Student: The target is an HTH-type transcriptional regulator from Roseobacteraceae: MPPQAIEQRSEFIEMVGLMVQTFGLRRISGRILGLLVFDGAVLSAQDMAEVLETSKGNVSAGLQELQAKSVIHKISHSGDRTTFYELLDHPYAELLTQSCARARKSASAILETLDVVEAEDRERNYRLAQFAQFYVRIADAMEDAGKRILATRCL

The starting minibinder is: MSRRRKKRIIFEFLWKMLRALLNGDFREFRRTVREFRREFRDDDDDEVVRDILDVLDFLEEIAPDFNPDVELILLMLFHLVKRSS

Computed backbone of the complex, before any changes:
């Protein structure tokens, strides 16, 4: 692999590692996800530990988390006891559902605040309503974007 | 332009967009989106390009600052393009 491609791969892996933490996942889970997306490969835990320069135990913990989130599945090769892993066809479905749910919960929390605050401060109440509407639009748009991506056949 | 070459160009744009957002560089994200629109302005009959453009219009509307949900959608687009190659 050319040095520039190795640097891009490492940068991508680290960025995905950081990104998934906002969804409550471990950094190692994101690094594994990034690796599998970038390489498009079927890998063993040992392969991942070597590439990610971490312990096999750390990788196993990340694989268990990703499996629980329906991101990856185990595969076996005939005559080989070693377990291999690859991404599911729709590995983002649960993360996307979580994102939509979070945005809708934020909107609901703001709307509940509006139900209990004094009506006299019209400007504050208008700002809160706009803030809630922003989260409603985010949730709707994330759902729509997800549907469009999943419906896209092939480039 | 060949289909393989088009996919590679789209991939490079999505990578630049994702990197820009993950680094908090919204100005670079918007610049890259504008460049993508210019590059593919004559490809509006390509269903995949249209879908990407529609998603990017949405992402640009909601990502004036840091937003991890935009990063998730871009990762999904990046992965879709990579699987298709």
């Amino acid at each position: 692999m050319p040095p520039q491609a190795i640097e891009q791969r490492s940068e991508f892996i680290e960025m995905v590692g950081l990104m998934v933490q906002t969804f409550g996942l471990r950094r190692i889970s994101g690094r594994i996800l990034g690796l599998l997306v970038f390489d498009g490969a079927v890998l063993s835990a040992q392969d991942m530990a070597e590439v990610l320069e971490t312990s096999k135990g750390n990788v196993s913990a990340g694989l268990q988390e990703l499996q629980a989130k329906s991101v990856i599945h185990k595969i076996s090769h005939s005559g080989d006891r070693t377990t291999f892993y690859e991404l599911l066809d729709h590995p983002y479905a649960e993360l996307l559902t979580q994102s939509c749910a979070r945005a809708r919960k934020s909107a609901s929390a703001i709307l509940e605040t509006l139900d209990v605050v004094e009506a006299e401060d019209r400007e504050r109440n208008y700002r809160l309503a706009q803030f809630a509407q922003f989260y409603v639009r985010i949730a709707d748009a994330m759902e729509d974007a997800g549907k469009r991506i999943l419906a896209t056949r092939c480039l | 332009m060949s289909r393989r070459r088009k996919k590679r160009i789209i991939f490079e744009f999505l990578w630049k967009m994702l990197r820009a957002l993950l680094n908090g560089d919204f100005r670079e994200f918007r610049r890259t989106v504008r460049e993508f629109r210019r590059e593919f302005r004559d490809d509006d009959d390509d269903e995949v390009v249209r879908d990407i453009l529609d998603v990017l219009d949405f992402l640009e509307e909601i990502a004036p600052d840091f937003n991890p949900d935009v990063e998730l959608i871009l990762l999904m687009l990046f992965h879709l393009v990579k699987r298709s190659s």

Tutor: All structures and binding effects here are computed rather than measured, so they could be mistaken.

Student: Hypothetically, would serine in place of Leu22 and arginine in place of Asn23 make this binder worse or better?

Tutor: Much better, by prediction, so this becomes the incumbent. In the binder's first helix, Ser22 keeps leucine's contact with target Met15 but loses Met19. Arg23 forms a salt bridge with target Glu11, where asparagine had no steady partner. That charge pairing may help, though the mutations' effects can't be separated.

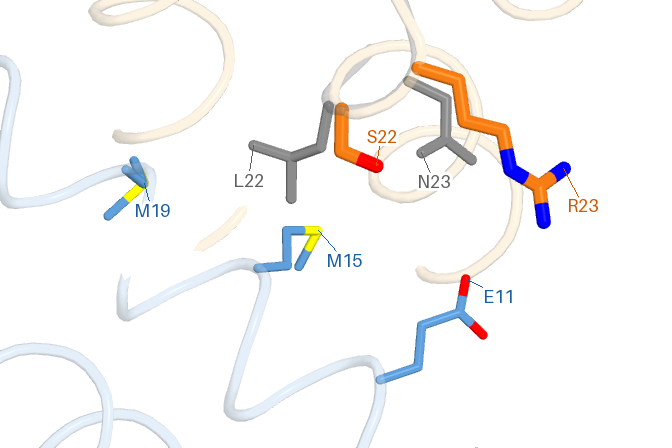
Ser22 and Arg23 near target Glu11, Met15 and Met19, with old side chains gray, new ones orange and target residues blue. These views use one predicted model apiece and draw its polar contacts as dashes; the description keeps to bonds found in a majority of the models.

Student: Do lysine in place of Arg19, phenylalanine in place of Val55 and tyrosine in place of Ile73 do anything to binding?

Tutor: Yes, they weaken predicted binding sharply. Both binder positions 19 and 23 lose their salt bridges to target Glu11. Phe55, in the third helix, keeps target Ile149 but loses Ala145. Tyr73, in the fourth, rests against target Leu96 and Met142, yet this brings no net benefit.

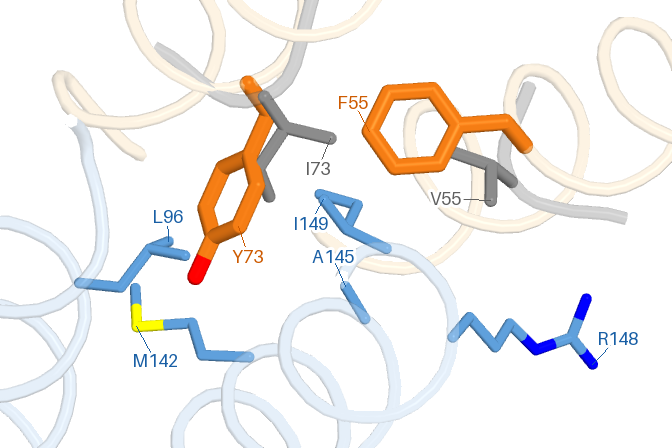
Tyr73 and Phe55 near target Leu96, Met142, Ala145 and Ile149.

Student: My colleague thinks asparagine in place of Lys7, glutamine in place of Ile62 and threonine in place of Leu77 give poorer binding than the incumbent. Is that true?

Tutor: Yes, the prediction is far poorer. The original residues touch target Leu155, Ile138 and Ile149, respectively. The variant can't be placed reliably, so its contacts are unknown, but making two hydrophobic contacts polar is a plausible cost.

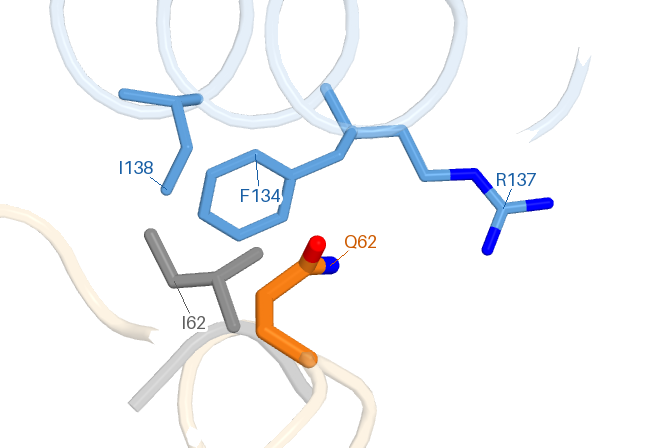
The Gln62 mutation near target Phe134, Arg137 and Ile138.

Student: For tighter binding, is it worth synthesizing methionine in place of Ser22, methionine in place of Asp69 and tryptophan in place of Glu71?

Tutor: No, it is expected to bind far worse. Met22 and Trp71 spread over more of the target around Met15 and Met19. However, binder Asp69, in the fourth helix, hydrogen-bonds to target Ser99 and pairs with Arg102, and methionine gives up both. Binder Arg23 also loses its bridge. The added hydrophobic contact apparently can't compensate.

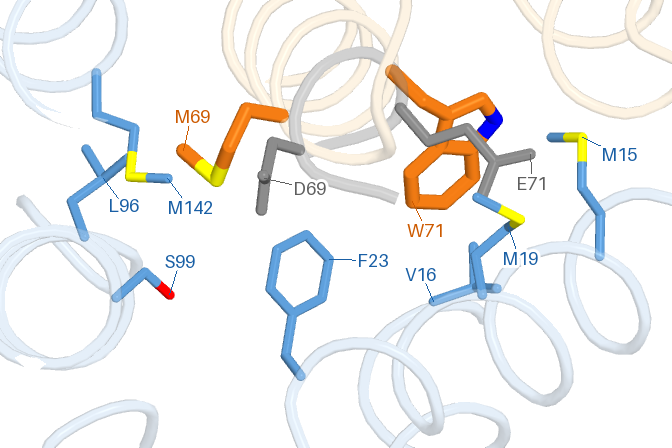
Met69 and Trp71 near target Met15, Met19, Phe23 and Ser99.

Student: Do valine in place of Ile73, glutamine in place of Leu80 and asparagine in place of Arg83 improve complementarity?

Tutor: No, modelled binding worsens. Val73, like isoleucine, only grazes the target. Further along the fourth helix, Gln80 keeps target Ile149 but loses Thr152. Asn83 drops arginine's hydrogen bond to the backbone of target Asp89, perhaps because it is too short.

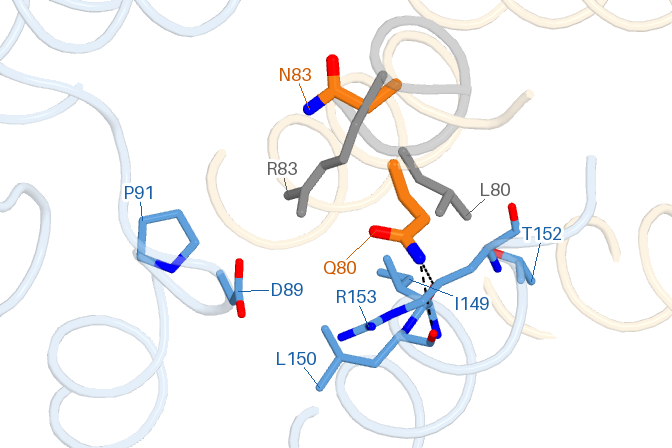
Gln80 and Asn83 near target Asp89, Ile149 and Thr152.

Student: Would alanine in place of Phe66 and tryptophan in place of Phe78 be worse or better?

Tutor: Much worse, as predicted. From a binder loop, Phe66 covers target Phe134, Tyr135 and Ile138, while alanine reaches only Ile138. Trp78 adds target Phe38 to its Phe12 and Val37 contacts, but losing the loop's aromatic packing probably matters more.

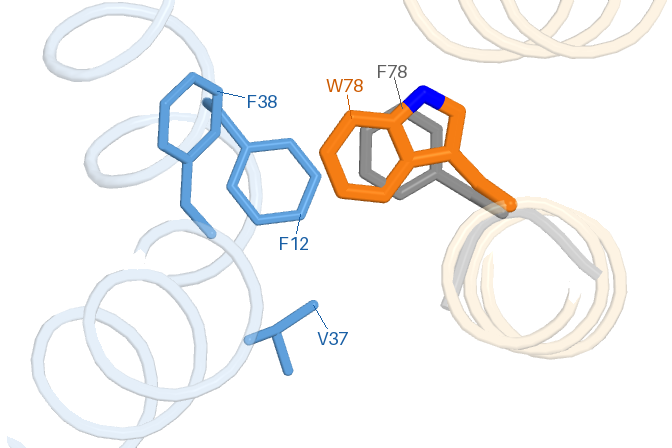
Trp78 near target Phe12, Val37 and Phe38.

Student: Do glutamate in place of Lys82 and glycine in place of Ser84 affect binding at all?

Tutor: Yes, they greatly weaken it in the prediction. Near the binder's end, Lys82 lies against target Phe38 and hydrogen-bonds to its backbone, whereas Ser84 hardly touches anything. No dependable arrangement emerges for the variant. Glutamate can't donate lysine's hydrogen bond, which may contribute.

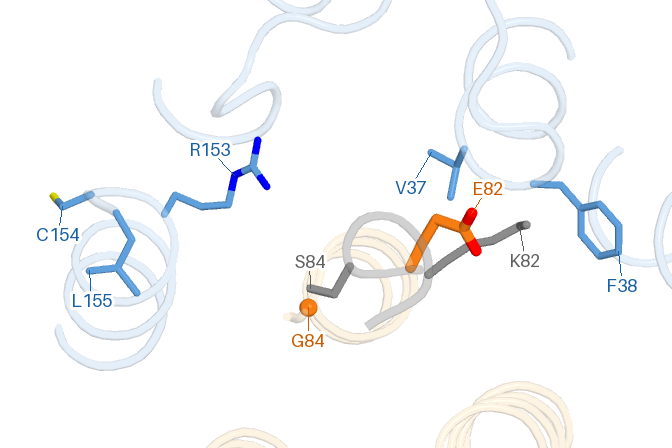
The Glu82 and Gly84 mutations near target Phe38, Arg153 and Leu155.

Student: Is my colleague right that lysine in place of Arg3 and alanine in place of Met76 bind more poorly than the incumbent?

Tutor: Yes, far more poorly by computation. Lys3 loses arginine's packing and backbone hydrogen bond with target Leu155. Met76, in the fourth helix, sits among target Tyr92, Leu96 and Ile149, and alanine no longer reaches Leu96. Nearby binder contacts with Tyr92 and Ile149 also disappear, suggesting a looser hydrophobic core.

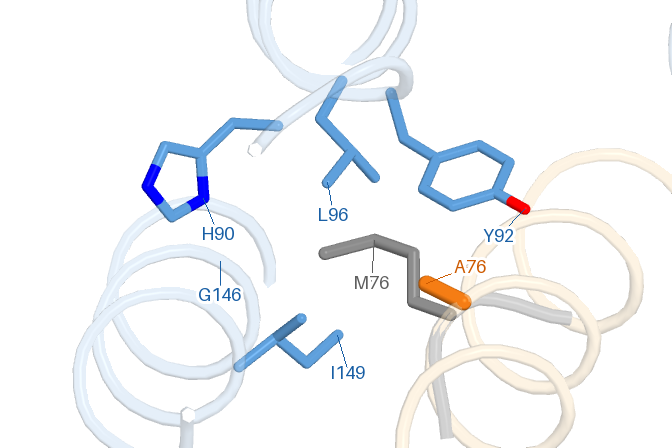
Ala76 near target Tyr92, Leu96 and Ile149.

Student: Is methionine in place of Ser22 with alanine in place of Met76 worth making for tighter binding?

Tutor: No, predicted binding is much worse. Met22 adds target Met19, but Ala76 again loses Leu96, while binder Val55 and Leu72 lose target Ile149 and Tyr92. The recurrence points toward position 76, although Met22 has also appeared in another losing trial.

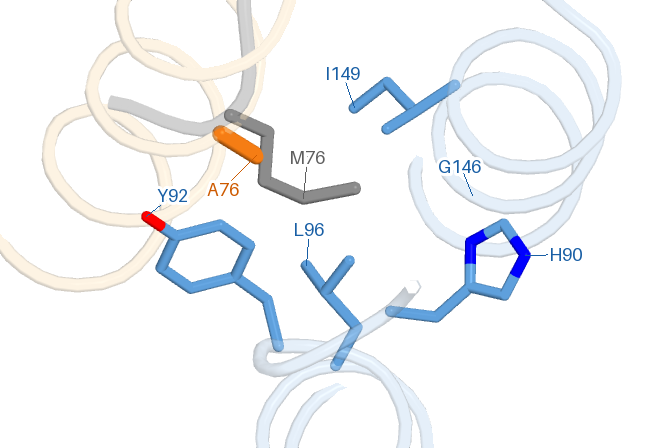
Ala76 beside target His90, Tyr92, Leu96, Gly146 and Ile149.

Student: Do phenylalanine in place of Trp15, phenylalanine in place of Leu18 and glutamine in place of Glu71 improve complementarity?

Tutor: Yes, predicted binding improves, making this the incumbent. Phe15 keeps tryptophan's target partners, Gln8, Glu11, Phe12 and Met15, and Gln71 keeps Met19. Where Leu18 touched only target Met15, Phe18 also reaches Phe12, Val16 and Met19, plausibly filling that hydrophobic patch better. Binder Phe11 also gains target Phe38, and binder Glu12 hydrogen-bonds to target Gln8.

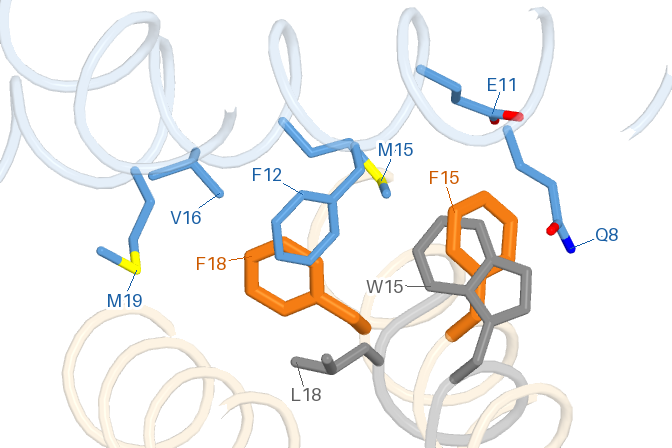
Phe15 and Phe18 near target Phe12, Met15, Val16 and Met19.

Student: Hypothetically, would isoleucine in place of Phe66, leucine in place of Met76 and tyrosine in place of Arg83 be worse or better?

Tutor: Far worse, the predictions say. Leu76 keeps methionine's contacts and adds target Leu96. But Ile66, like alanine earlier, loses target Phe134 and Tyr135, suggesting this site favors a ring. Tyr83 trades the hydrogen bond to target Asp89 for contact with Gly40.

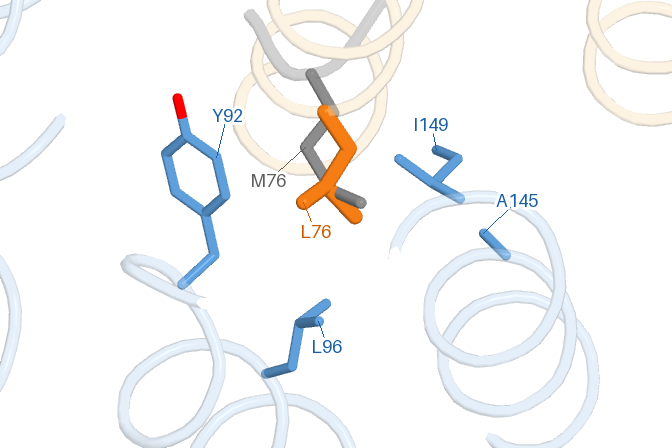
Leu76 near target Tyr92, Leu96 and Ile149.

Student: Do tyrosine in place of Phe58, phenylalanine in place of Glu61 and leucine in place of Pro68 do anything?

Tutor: Yes, they weaken modelled binding. Tyr58, in the third helix, still meets target Ile138 and Ala141, and Leu68 still meets Thr22. Position 61 merely brushes target Phe134 instead of Arg137. These contacts don't explain the decline.

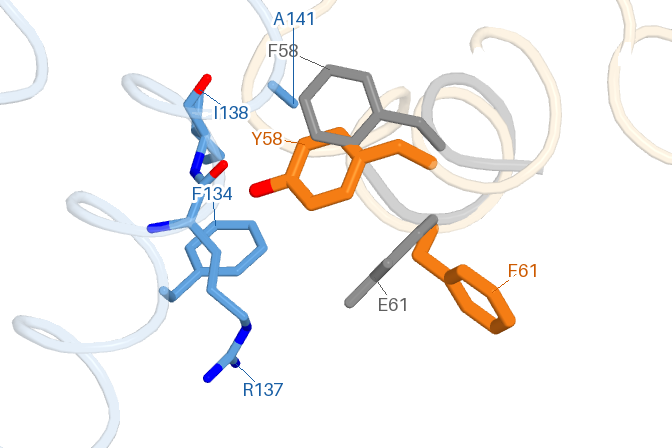
Tyr58 and Phe61 near target Phe134, Arg137, Ile138 and Ala141.

Student: My colleague expects poorer binding with arginine in place of Phe15 and tyrosine in place of Phe18. What is your opinion?

Tutor: The prediction agrees that it is poorer. Arg15 keeps only target Gln8, losing Glu11, Phe12 and Met15, and Tyr18 loses Met19. Binder Glu12 and Arg19 also lose their polar links. A charge and a hydroxyl may suit this largely hydrophobic patch less than plain rings.

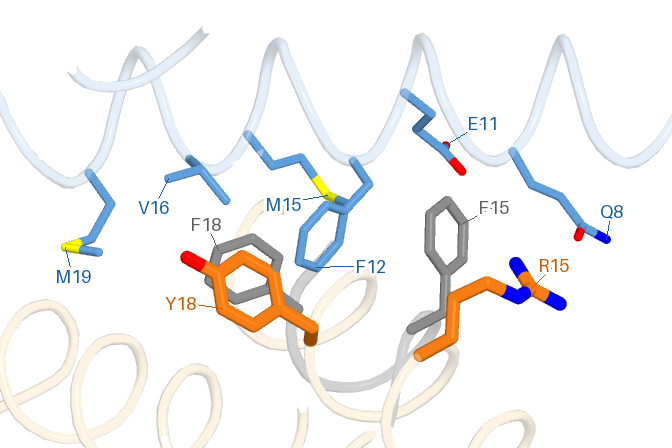
Tyr18 and Arg15 near target Gln8, Phe12, Met15 and Met19.

Student: Would leucine in place of Phe11 and glutamate in place of Arg23 be worth synthesizing for tighter binding?

Tutor: Probably not; predicted binding is about unchanged, and the incumbent stays. Leu11 loses target Phe38, and Glu23 replaces a salt bridge with a like charge near target Glu11. Either those interactions are dispensable here, or new binder contacts with target Thr152 and Arg153 offset them.

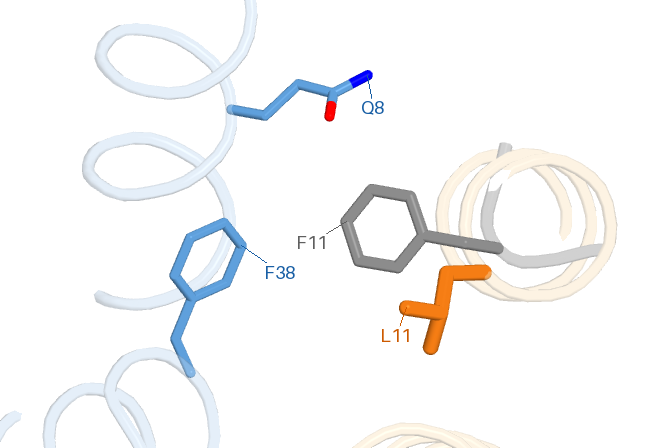
Leu11 near target Gln8 and Phe38.

Student: Do alanine in place of Met76 and tyrosine in place of Phe78 improve complementarity?

Tutor: No, computed binding worsens. Ala76 still touches target Tyr92 and Ile149, though with less bulk. Tyr78 keeps target Phe12 and swaps Phe38 for Val37, while several first-helix contacts vanish. Ala76 has now lost with different companions, suggesting that a small residue underfills the site.

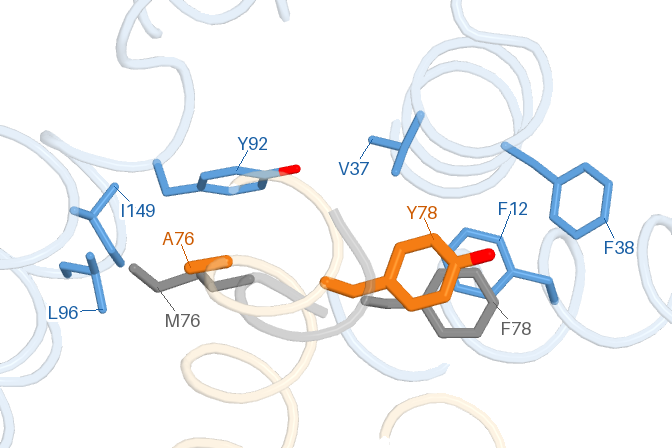
Ala76 and Tyr78 near target Phe12, Val37, Tyr92 and Ile149.

Student: Would valine in place of Asp51 and glycine in place of Pro68 make the binder worse or better?

Tutor: Better, by prediction, so both are kept. Asp51, in the third helix, had no steady partner, whereas valine nestles against target Arg148 and Thr152. Binder Glu47 and Val55 also pick up target Thr152 and Ile149. Gly68 only skims target Thr22, which proline leaned on. Closer third-helix packing may explain the gain, though neither mutation is tried alone.

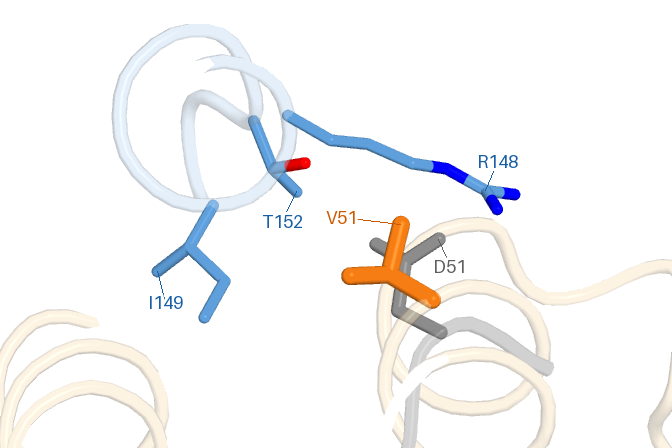
Val51 near target Arg148, Ile149 and Thr152.

Student: Which design is best overall?

Tutor: That one, which is predicted to bind far better than the start. It carries Phe15, Phe18, Ser22, Arg23, Val51, Gly68 and Gln71: MSRRRKKRIIFEFLFKMFRALSRGDFREFRRTVREFRREFRDDDDDEVVRVILDVLDFLEEIAPDFNGDVQLILLMLFHLVKRSS

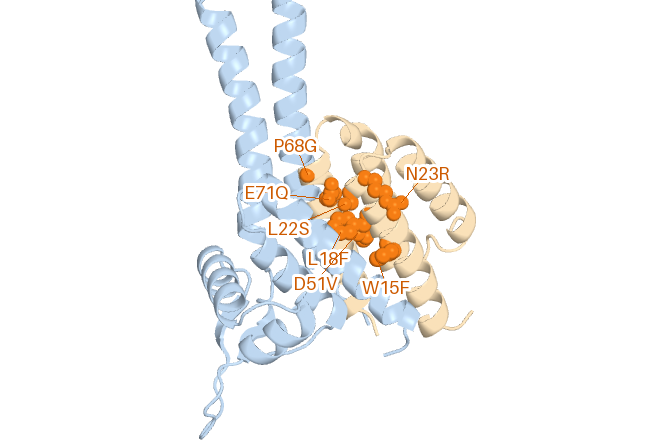
The final complex, with the target pale blue, the binder pale orange and side chains that differ from the start as orange spheres.

Student: What does this target want from a binder?

Tutor: The predictions favor broad hydrophobic coverage. In the binder's fourth helix, Leu72, Leu75, Met76, Leu77 and Leu80 span the surface around target Tyr92, Leu96 and Ile149. Phenylalanines at binder positions 15 and 18 suit target Phe12 and Met15, and one at 66 suits target Phe134 and Tyr135. Binder Val51, Val55, Phe58 and Ile62 follow the target helix from Ile138 toward Thr152.

They also favor keeping specific polar links: binder Asp69 with target Ser99 and Arg102, binder Arg19 with target Glu11, and binder Lys82 and Arg83 with the target's backbone. The charge at binder position 23 looks less critical.

The predictions argue against alanine at binder position 76, removing the ring at 66, making hydrophobic contacts polar, or trading polar links for bulk. Since every trial combines mutations, these preferences remain inferences.